# Design review of a minibinder against a Halocatena DUF5830 family protein

The starting design was a 93-residue minibinder set against a DUF5830 family protein from Halocatena, of which the sequence below may be a single domain.

Target sequence: MTDDPVELGVQLLERLEHAELSLAETIDRLETITTHPATTREILETAQTRGIIERDGDTVTPTEGQFLRFQSEVVTKDGEFTCRRCGATLSTGHFMRLPAGDHGPFGSTCIRKVTGRE

Starting design: DDDAFDDDDDFDFDYDAAYAALMRGPRRTRRMRKALLSILLEDGLEDPDAVRARIRKKYGLSEKNADFVVDLASGFDEDMIPVYRDRLRAALQ

Predicted complex (target, then binder):
């Protein structure tokens, strides 16, 4: 109730650097926020309505996005974390600083894979 | 097989944990996976109450587990169905 997973999901999609993704790849990234299919559908529908993505069957195309500036919009914290993408134990967590809140933690490789940065 | 009913007592647990167990594929969630897959392959959810009653009877699901399965299935749009179907088939291997 205190977080807004729909806004986090839309903001994540807005920062994707991929030219296009399959729907499965897109859902995998949204599952770092939510596994509830109804919420996943709401994220996709909201992002499409706002022009952040285009959907054509199994293909999702991010529009021109506001890519993360990794030097200023990725925050690292030391501690004990579990990567939200792969489940690995981390001593350093990487977080995306999104308008709706920080999203993470991720390992350094996983945050690049989620966003499509190299 | 009573094990198919006993993953959790109700849905006030973490939904993410229940979903992860369903997709990881332990034997105790096999009936729920079969029920969900049958919905995705055969009929969809034109009448969710009828589907709920049918999967309870056919797969021996508790009311709670059948509610969880129907709730999951109700969230998909048409394009999402193949993604979740493929995951369920892999989990039944």
């Amino acid at each position: 109730m205190t977080d807004d997973p729909v806004e986090l999901g839309v903001q994540l999609l807005e920062r994707l650097e991929h030219a296009e993704l399959s729907l499965a790849e897109t859902i995998d990234r949204l599952e770092t926020i939510t596994t509830h299919p109804a919420t996943t559908r709401e994220i996709l529908e909201t992002a499409q309505t706002r022009g952040i993505i285009e959907r054509d069957g199994d293909t999702v195309t991010p529009t021109e996005g506001q890519f993360l500036r990794f030097q200023s919009e990725v925050v690292t914290k030391d501690g004990e974390f579990t990567c939200r993408r792969c489940g690995a134990t981390l001593s350093t967590g990487h977080f995306m600083r999104l308008p709706a809140g920080d999203h993470g933690p991720f390992g350094s490789t996983c945050i690049r894979k989620v966003t499509g940065r190299e | 097989d009573d094990d198919a009913f006993d993953d959790d007592d109700d849905f006030d647990f973490d939904y993410d944990a229940a979903y992860a167990a369903l997709m990881r594929g332990p034997r105790r969630t096999r009936r729920m996976r079969k029920a969900l897959l049958s919905i995705l392959l055969e009929d969809g959810l034109e009448d969710p109450d009828a589907v709920r009653a049918r999967i309870r009877k056919k797969y021996g699901l508790s009311e709670k587990n059948a509610d969880f399965v129907v709730d999951l299935a109700s969230g998909f749009d048409e394009d999402m169905i193949p993604v979740y179907r493929d995951r369920l088939r892999a989990a039944l291997q």

All structures and outcomes described here were computed, with each effect judged by comparing predicted complexes, and none was measured.

The binder sat on the target through helices 1, 4 and 5 and the loop joining the last two. From helix 1, Tyr15 lay against target His36, Asp16 hydrogen-bonded to target Thr35, and Tyr19 touched that threonine while hydrogen-bonding to target Glu31. From helix 4, Asp71 hydrogen-bonded to target His36, and the backbones of Ser74 and Gly75 did so to target Arg41. Binder Leu72, Phe76, Met80 and Tyr84 gathered around target Pro37, with Met80 also reaching target Thr40 and Arg41, and Tyr84 reaching target Ile27. Binder Val83 covered target Leu23, Ala24 and Ile27. Salt bridges joined binder Asp77 and Asp79 to target Arg55, and binder Arg87 to target Asp28 and Glu31.

Each variant was made from, and compared with, the best design up to that point, called the reference.

1. G75N made predicted affinity fall sharply. Binder Gly75, at the end of helix 4, had hydrogen-bonded through its backbone to target Arg41, and the variant could not be placed on the target with confidence. Glycine has no side chain, so it may have allowed a close approach that asparagine obstructed. The starting design remained the reference.

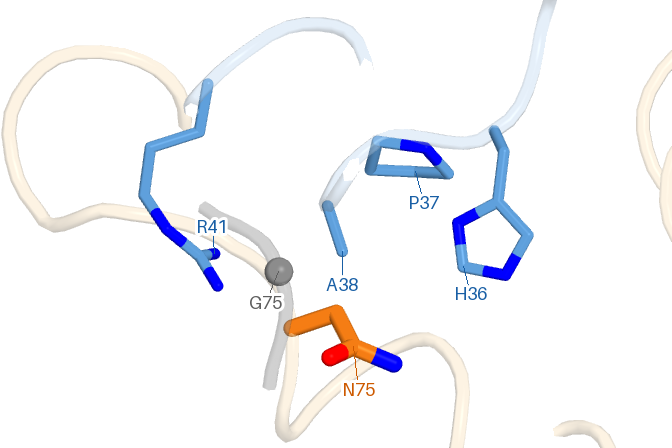
G75N is shown near target His36, Pro37, Ala38 and Arg41, with the old residue in gray, the new one in orange and the target's residues in blue. In every panel, a dashed line is a polar contact in that particular model; a bond that most other predictions lack is treated as absent in the text.

2. A20R raised predicted affinity. Binder Ala20 in helix 1 had made no lasting contact with the target, whereas arginine hydrogen-bonded to the backbone of target Glu31. Binder Tyr15 also gained contact with target Pro37, and binder Tyr19 settled against Glu31. A long hydrogen-bond donor probably spanned a gap that alanine could not, steadying this helix. The variant became the reference.

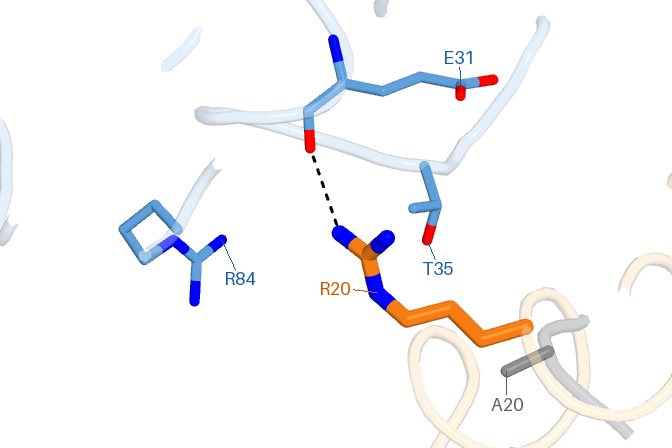
A20R is shown with target Glu31, Thr35 and Arg84.

3. With D86E, predicted affinity was lower. Neither aspartate nor glutamate at this position in binder helix 5 engaged the target steadily, and the charge was the same. The contacts did not explain the loss, and the change was dropped.

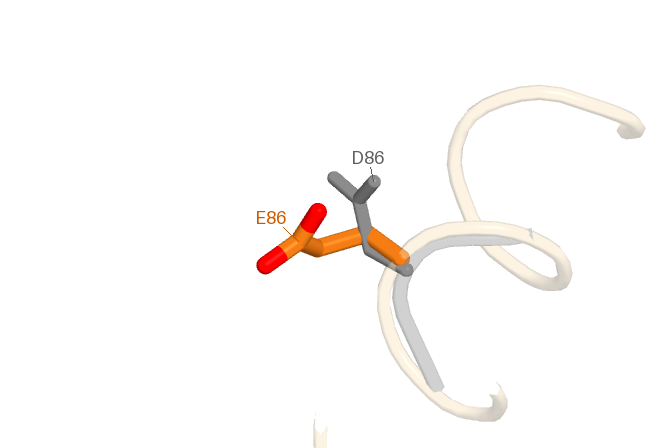
D86E is shown, with no target residue near enough to draw.

4. L72R gave a much lower predicted affinity. Binder Leu72 in helix 4 had rested against target Pro37, and with arginine there was no reliable binding arrangement. The proline ring offers a nonpolar surface, so a charge beside it may have lost water without finding a partner. The reference was retained.

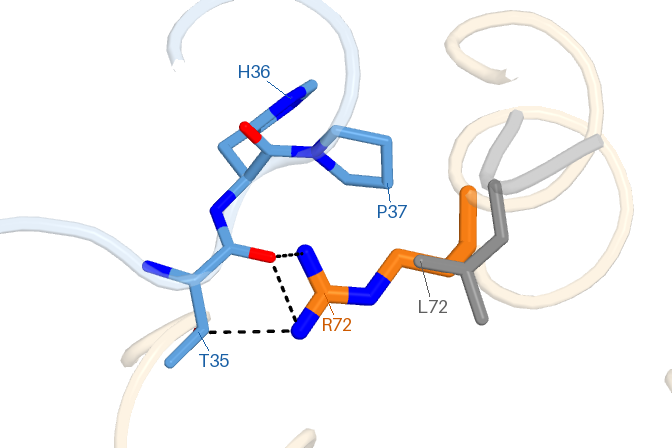
L72R is shown with target Thr35, His36 and Pro37.

5. With V51A/L72I, predicted affinity rose. Binder position 51, in helix 3, had no steady target contact before or after. Binder Ile72 only grazed target Pro37, where leucine had made fuller contact, while binder Asp79 picked up a contact with target Gly57. The binder may have seated itself a little differently, but the contacts gave no clear reason, and neither change could be credited alone. Both were carried forward.

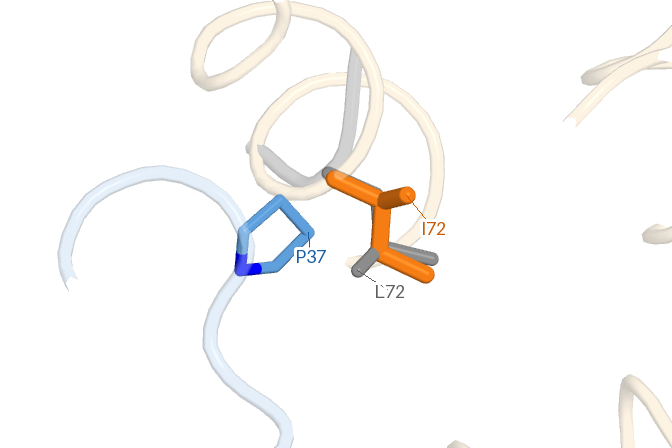
L72I is shown with target Pro37.

6. D77W/D79K caused a large fall in predicted affinity. Binder Asp77 in the loop and Asp79 in helix 5 had both formed salt bridges with target Arg55, and the variant's position on the target was uncertain. Removing both acids and putting lysine near that arginine plausibly turned attraction into repulsion, although the bulk of tryptophan at 77 could also have mattered. Neither change was kept.

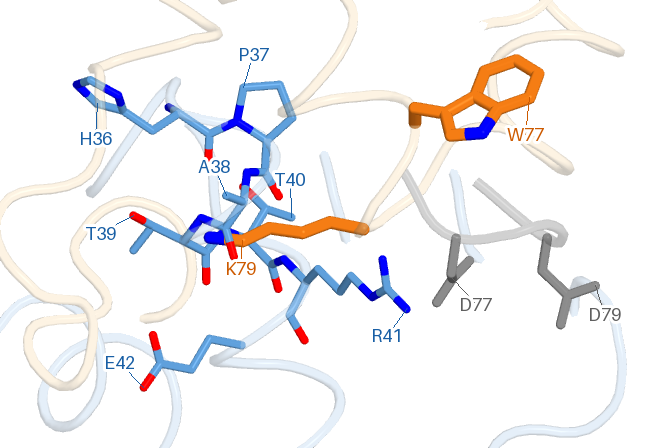
D77W/D79K is overlaid on the reference's pose, with target residues His36 through Glu42.

7. For D16Q/R87M, predicted affinity was far lower. Binder Asp16 had hydrogen-bonded to target Thr35, and binder Arg87 had paired with target Asp28 and Glu31. No dependable complex emerged for the variant. Methionine cannot form salt bridges, which suggested one cause, but this variant did not separate the two changes. Both were discarded.

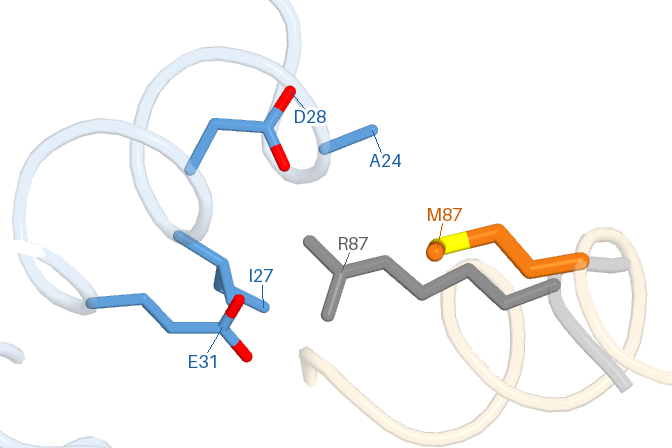
R87M is overlaid on the reference's pose, with target Ala24, Ile27, Asp28 and Glu31.

8. I72Y left predicted affinity about the same. The tyrosine lay against target Pro37, which binder Ile72 had only brushed, but binder Tyr15 lost its own contact with that proline. Aromatic rings suit proline surfaces, and one such contact may simply have replaced another. The reference kept isoleucine.

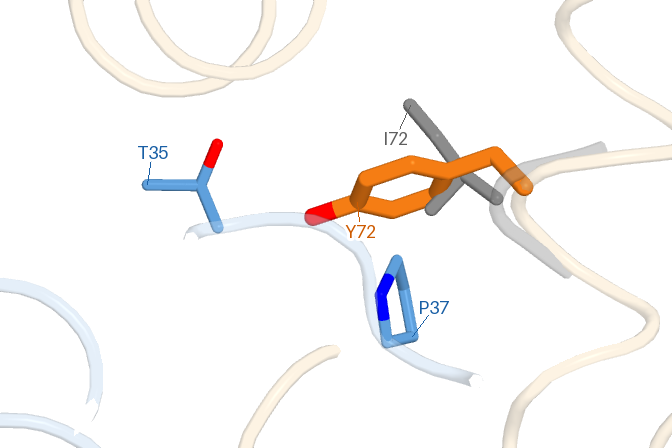
I72Y is shown with target Thr35 and Pro37.

9. F76L/D79W made predicted affinity rise sharply. In the binder's loop, Leu76 kept the contact with target Pro37 but lacked the backbone hydrogen bond to target Arg41 that Phe76 had made in the reference. Binder Asp79 had paired with target Arg55 and touched target Gly57, whereas Trp79 lay against target Leu23 and Arg55. Binder Asp77 also lost its salt bridge to Arg55. A broad indole ring can cover both a leucine and the flat face of an arginine, which may have been worth more than the ion pairs, though neither change was tested alone. This variant became the reference.

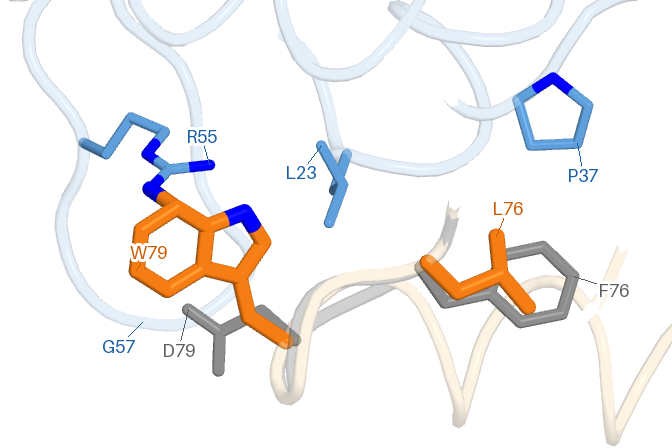
F76L/D79W is shown with target Leu23, Pro37, Arg55 and Gly57.

10. After E63R/D77P, predicted affinity was essentially unchanged. Binder position 63 in helix 4 made no lasting target contact with either residue. Binder Pro77 still touched target Arg41 and removed the negative charge near target Glu45, but the backbone hydrogen bond from binder Gly75 to Arg41 disappeared. Relief of the repulsion may have offset the lost bond. The pair was not adopted.

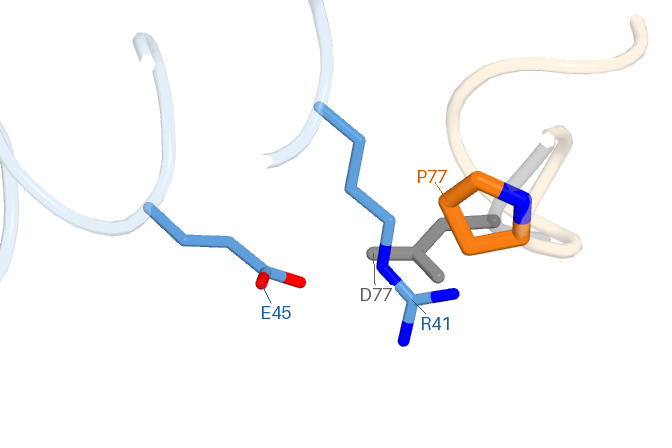
D77P is shown with target Arg41 and Glu45.

11. R87S lowered predicted affinity greatly. Serine is too short and lacks the charge to replace the salt bridges from binder Arg87 to target Asp28 and Glu31, and the variant found no convincing seat on the target. This single change pointed to the charge pairing as an anchor, and suggested that losing Arg87 could have been enough to account for variant 7. Arginine stayed.

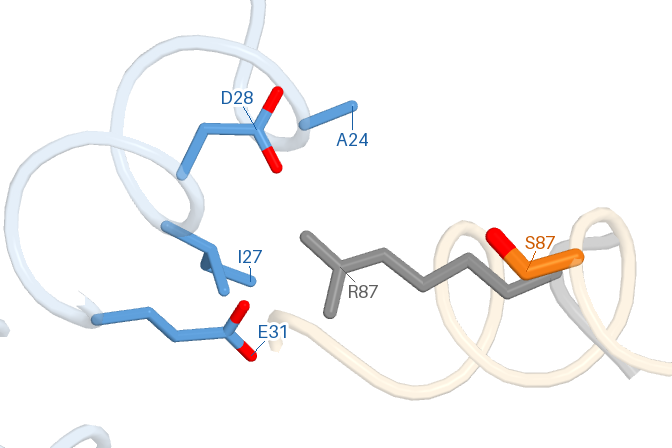
R87S is overlaid on the reference's pose, with target Ala24, Ile27, Asp28 and Glu31.

12. With M32L/A90R, predicted affinity held roughly level. Binder positions 32 in helix 2 and 90 in helix 5 had no steady contact with the target in either design. Binder Tyr15 lost its contact with target Pro37 at no evident net cost. The reference stood.

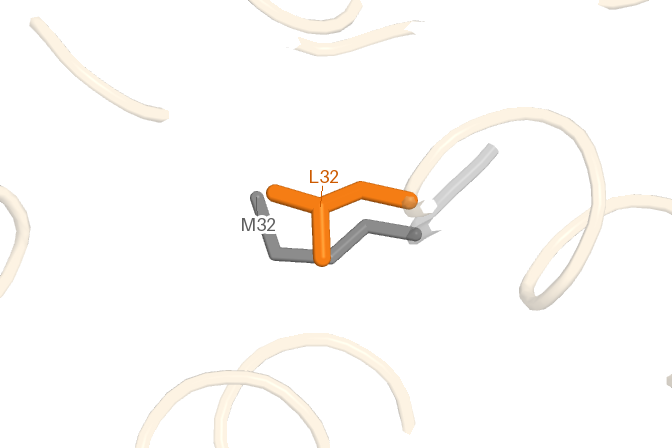
M32L is shown, with no target residue close enough to appear.

13. D16E/I72M made little difference to predicted affinity. Binder Glu16 touched target Thr35 without the hydrogen bond that aspartate had made, and its longer side chain formed a salt bridge with target Arg84. Binder Met72 rested on target Pro37, as Ile72 did in this reference. The result was consistent with an even trade of polar contacts and an exchange of similar nonpolar ones. Neither change was carried forward.

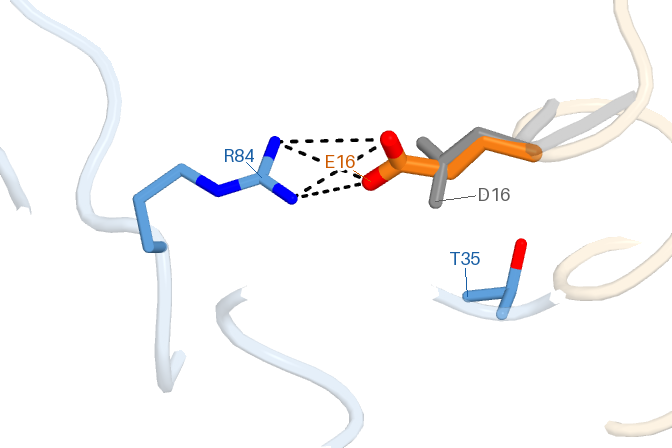
D16E is shown with target Thr35 and Arg84.

14. With Y19H/S74Y, predicted affinity fell steeply. Binder His19 still touched target Thr35 but lost both the hydrogen bond and the packing that Tyr19 had made with target Glu31. Binder Ser74 had just skimmed target Arg41, and Tyr74 found no steady partner. Elsewhere, binder Asp16 gained packing and a hydrogen bond to the backbone at target Thr35. Binder Tyr84 hydrogen-bonded to Glu31 but left target Ile27 and Pro37, and binder Met80 left target Thr40. The new contacts apparently did not repay the lost ones, and either change could have caused the rearrangement. The reference was unchanged.

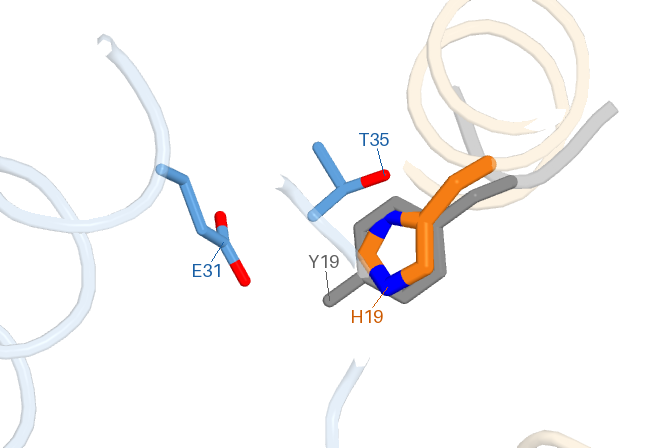
Y19H is shown with target Glu31 and Thr35.

15. M32L alone left predicted affinity about where it was. Neither side chain at this site in binder helix 2 engaged the target steadily, in agreement with variant 12. Methionine was retained.

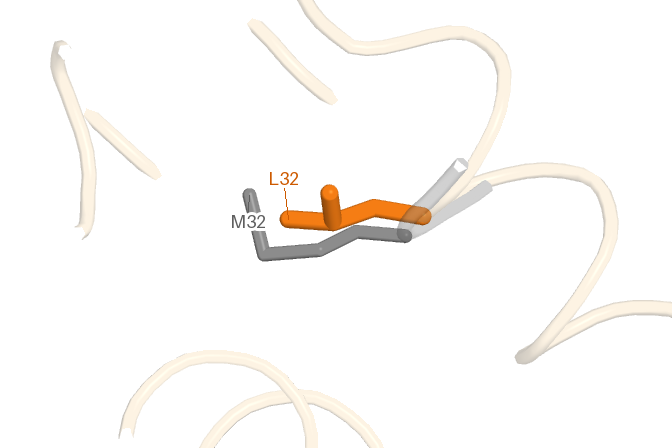
M32L is shown, with no target residue within drawing range.

16. For Y15I/Y84M, predicted affinity was much lower. Binder Tyr15 had covered target His36 and Pro37, and binder Tyr84 had covered target Ile27 and Pro37. The variant could not be positioned reliably. Both replacements were hydrophobic, so the shape or reach of at least one ring probably mattered. Both tyrosines stayed.

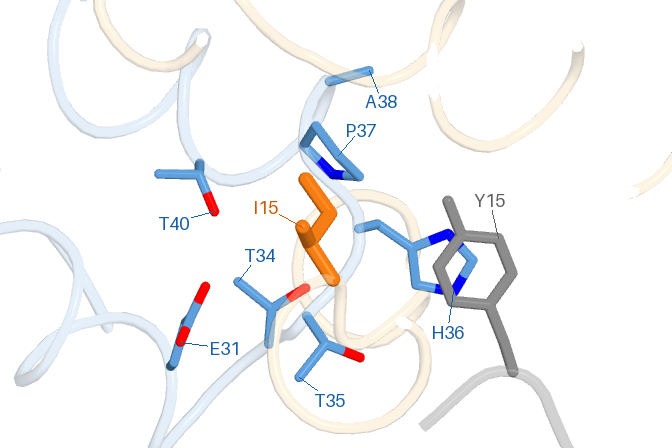
Y15I is overlaid on the reference's pose, with target residues including Thr35, His36 and Pro37.

17. D77Y/Y84N brought a large drop in predicted affinity. Binder Asp77 had lain against target Arg41, close to target Glu45, while binder Tyr84 had spanned target Ile27 and Pro37. How the variant would sit was unresolved. A small, polar asparagine seemed ill suited to that nonpolar patch, but a bulky aromatic at 77 had also featured in variant 6, so either change could have been responsible. Neither was kept.

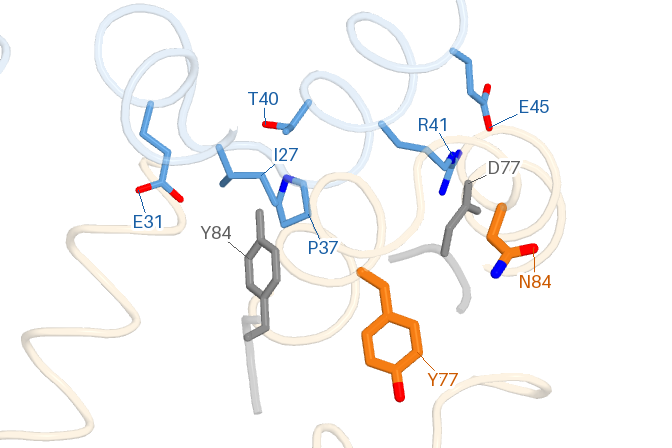
D77Y/Y84N is overlaid on the reference's pose, with target Ile27, Glu31, Pro37, Thr40, Arg41 and Glu45.

The best design overall was variant 9, which carried A20R/V51A/L72I/F76L/D79W. Its predicted affinity was far higher than that of the starting design, and its interface was modelled with confidence.

Final design: DDDAFDDDDDFDFDYDAAYRALMRGPRRTRRMRKALLSILLEDGLEDPDAARARIRKKYGLSEKNADFVVDIASGLDEWMIPVYRDRLRAALQ

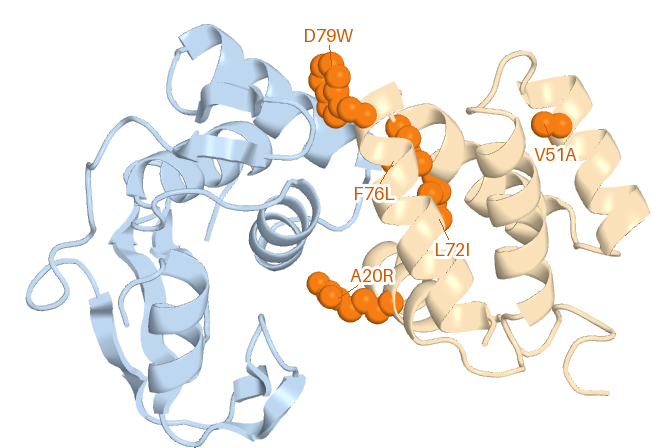
The whole final complex is shown with the target in pale blue, the binder in pale orange and the side chains that differ from the start as orange spheres.

At the target's acidic patch, the predictions favored arginine at binder position 87 to pair with Asp28 and Glu31, and arginine at 20 to reach the Glu31 backbone. Each was supported by a single change. Binder Tyr19 also appeared useful there, though it was only replaced as part of a pair.

Around target Pro37 and Ile27, the predictions favored nonpolar and aromatic cover, supplied by binder Tyr15, Ile72, Leu76 and Tyr84, with Met80 and Val83 alongside but never varied. Binder position 72 accepted leucine, isoleucine, tyrosine or methionine. Beside target Arg41, glycine was preferred at binder position 75. At target Leu23 and Arg55, binder Trp79, introduced together with Leu76, was favored over the original salt bridges.

The predictions argued against removing the binder's Arg87, placing arginine at 72 or asparagine at 75 and, for unclear reasons, using glutamate at 86. On the less certain evidence of paired changes, they also disfavored replacing the binder's interface tyrosines, adding bulky aromatics at 74 or 77, and putting lysine at 79.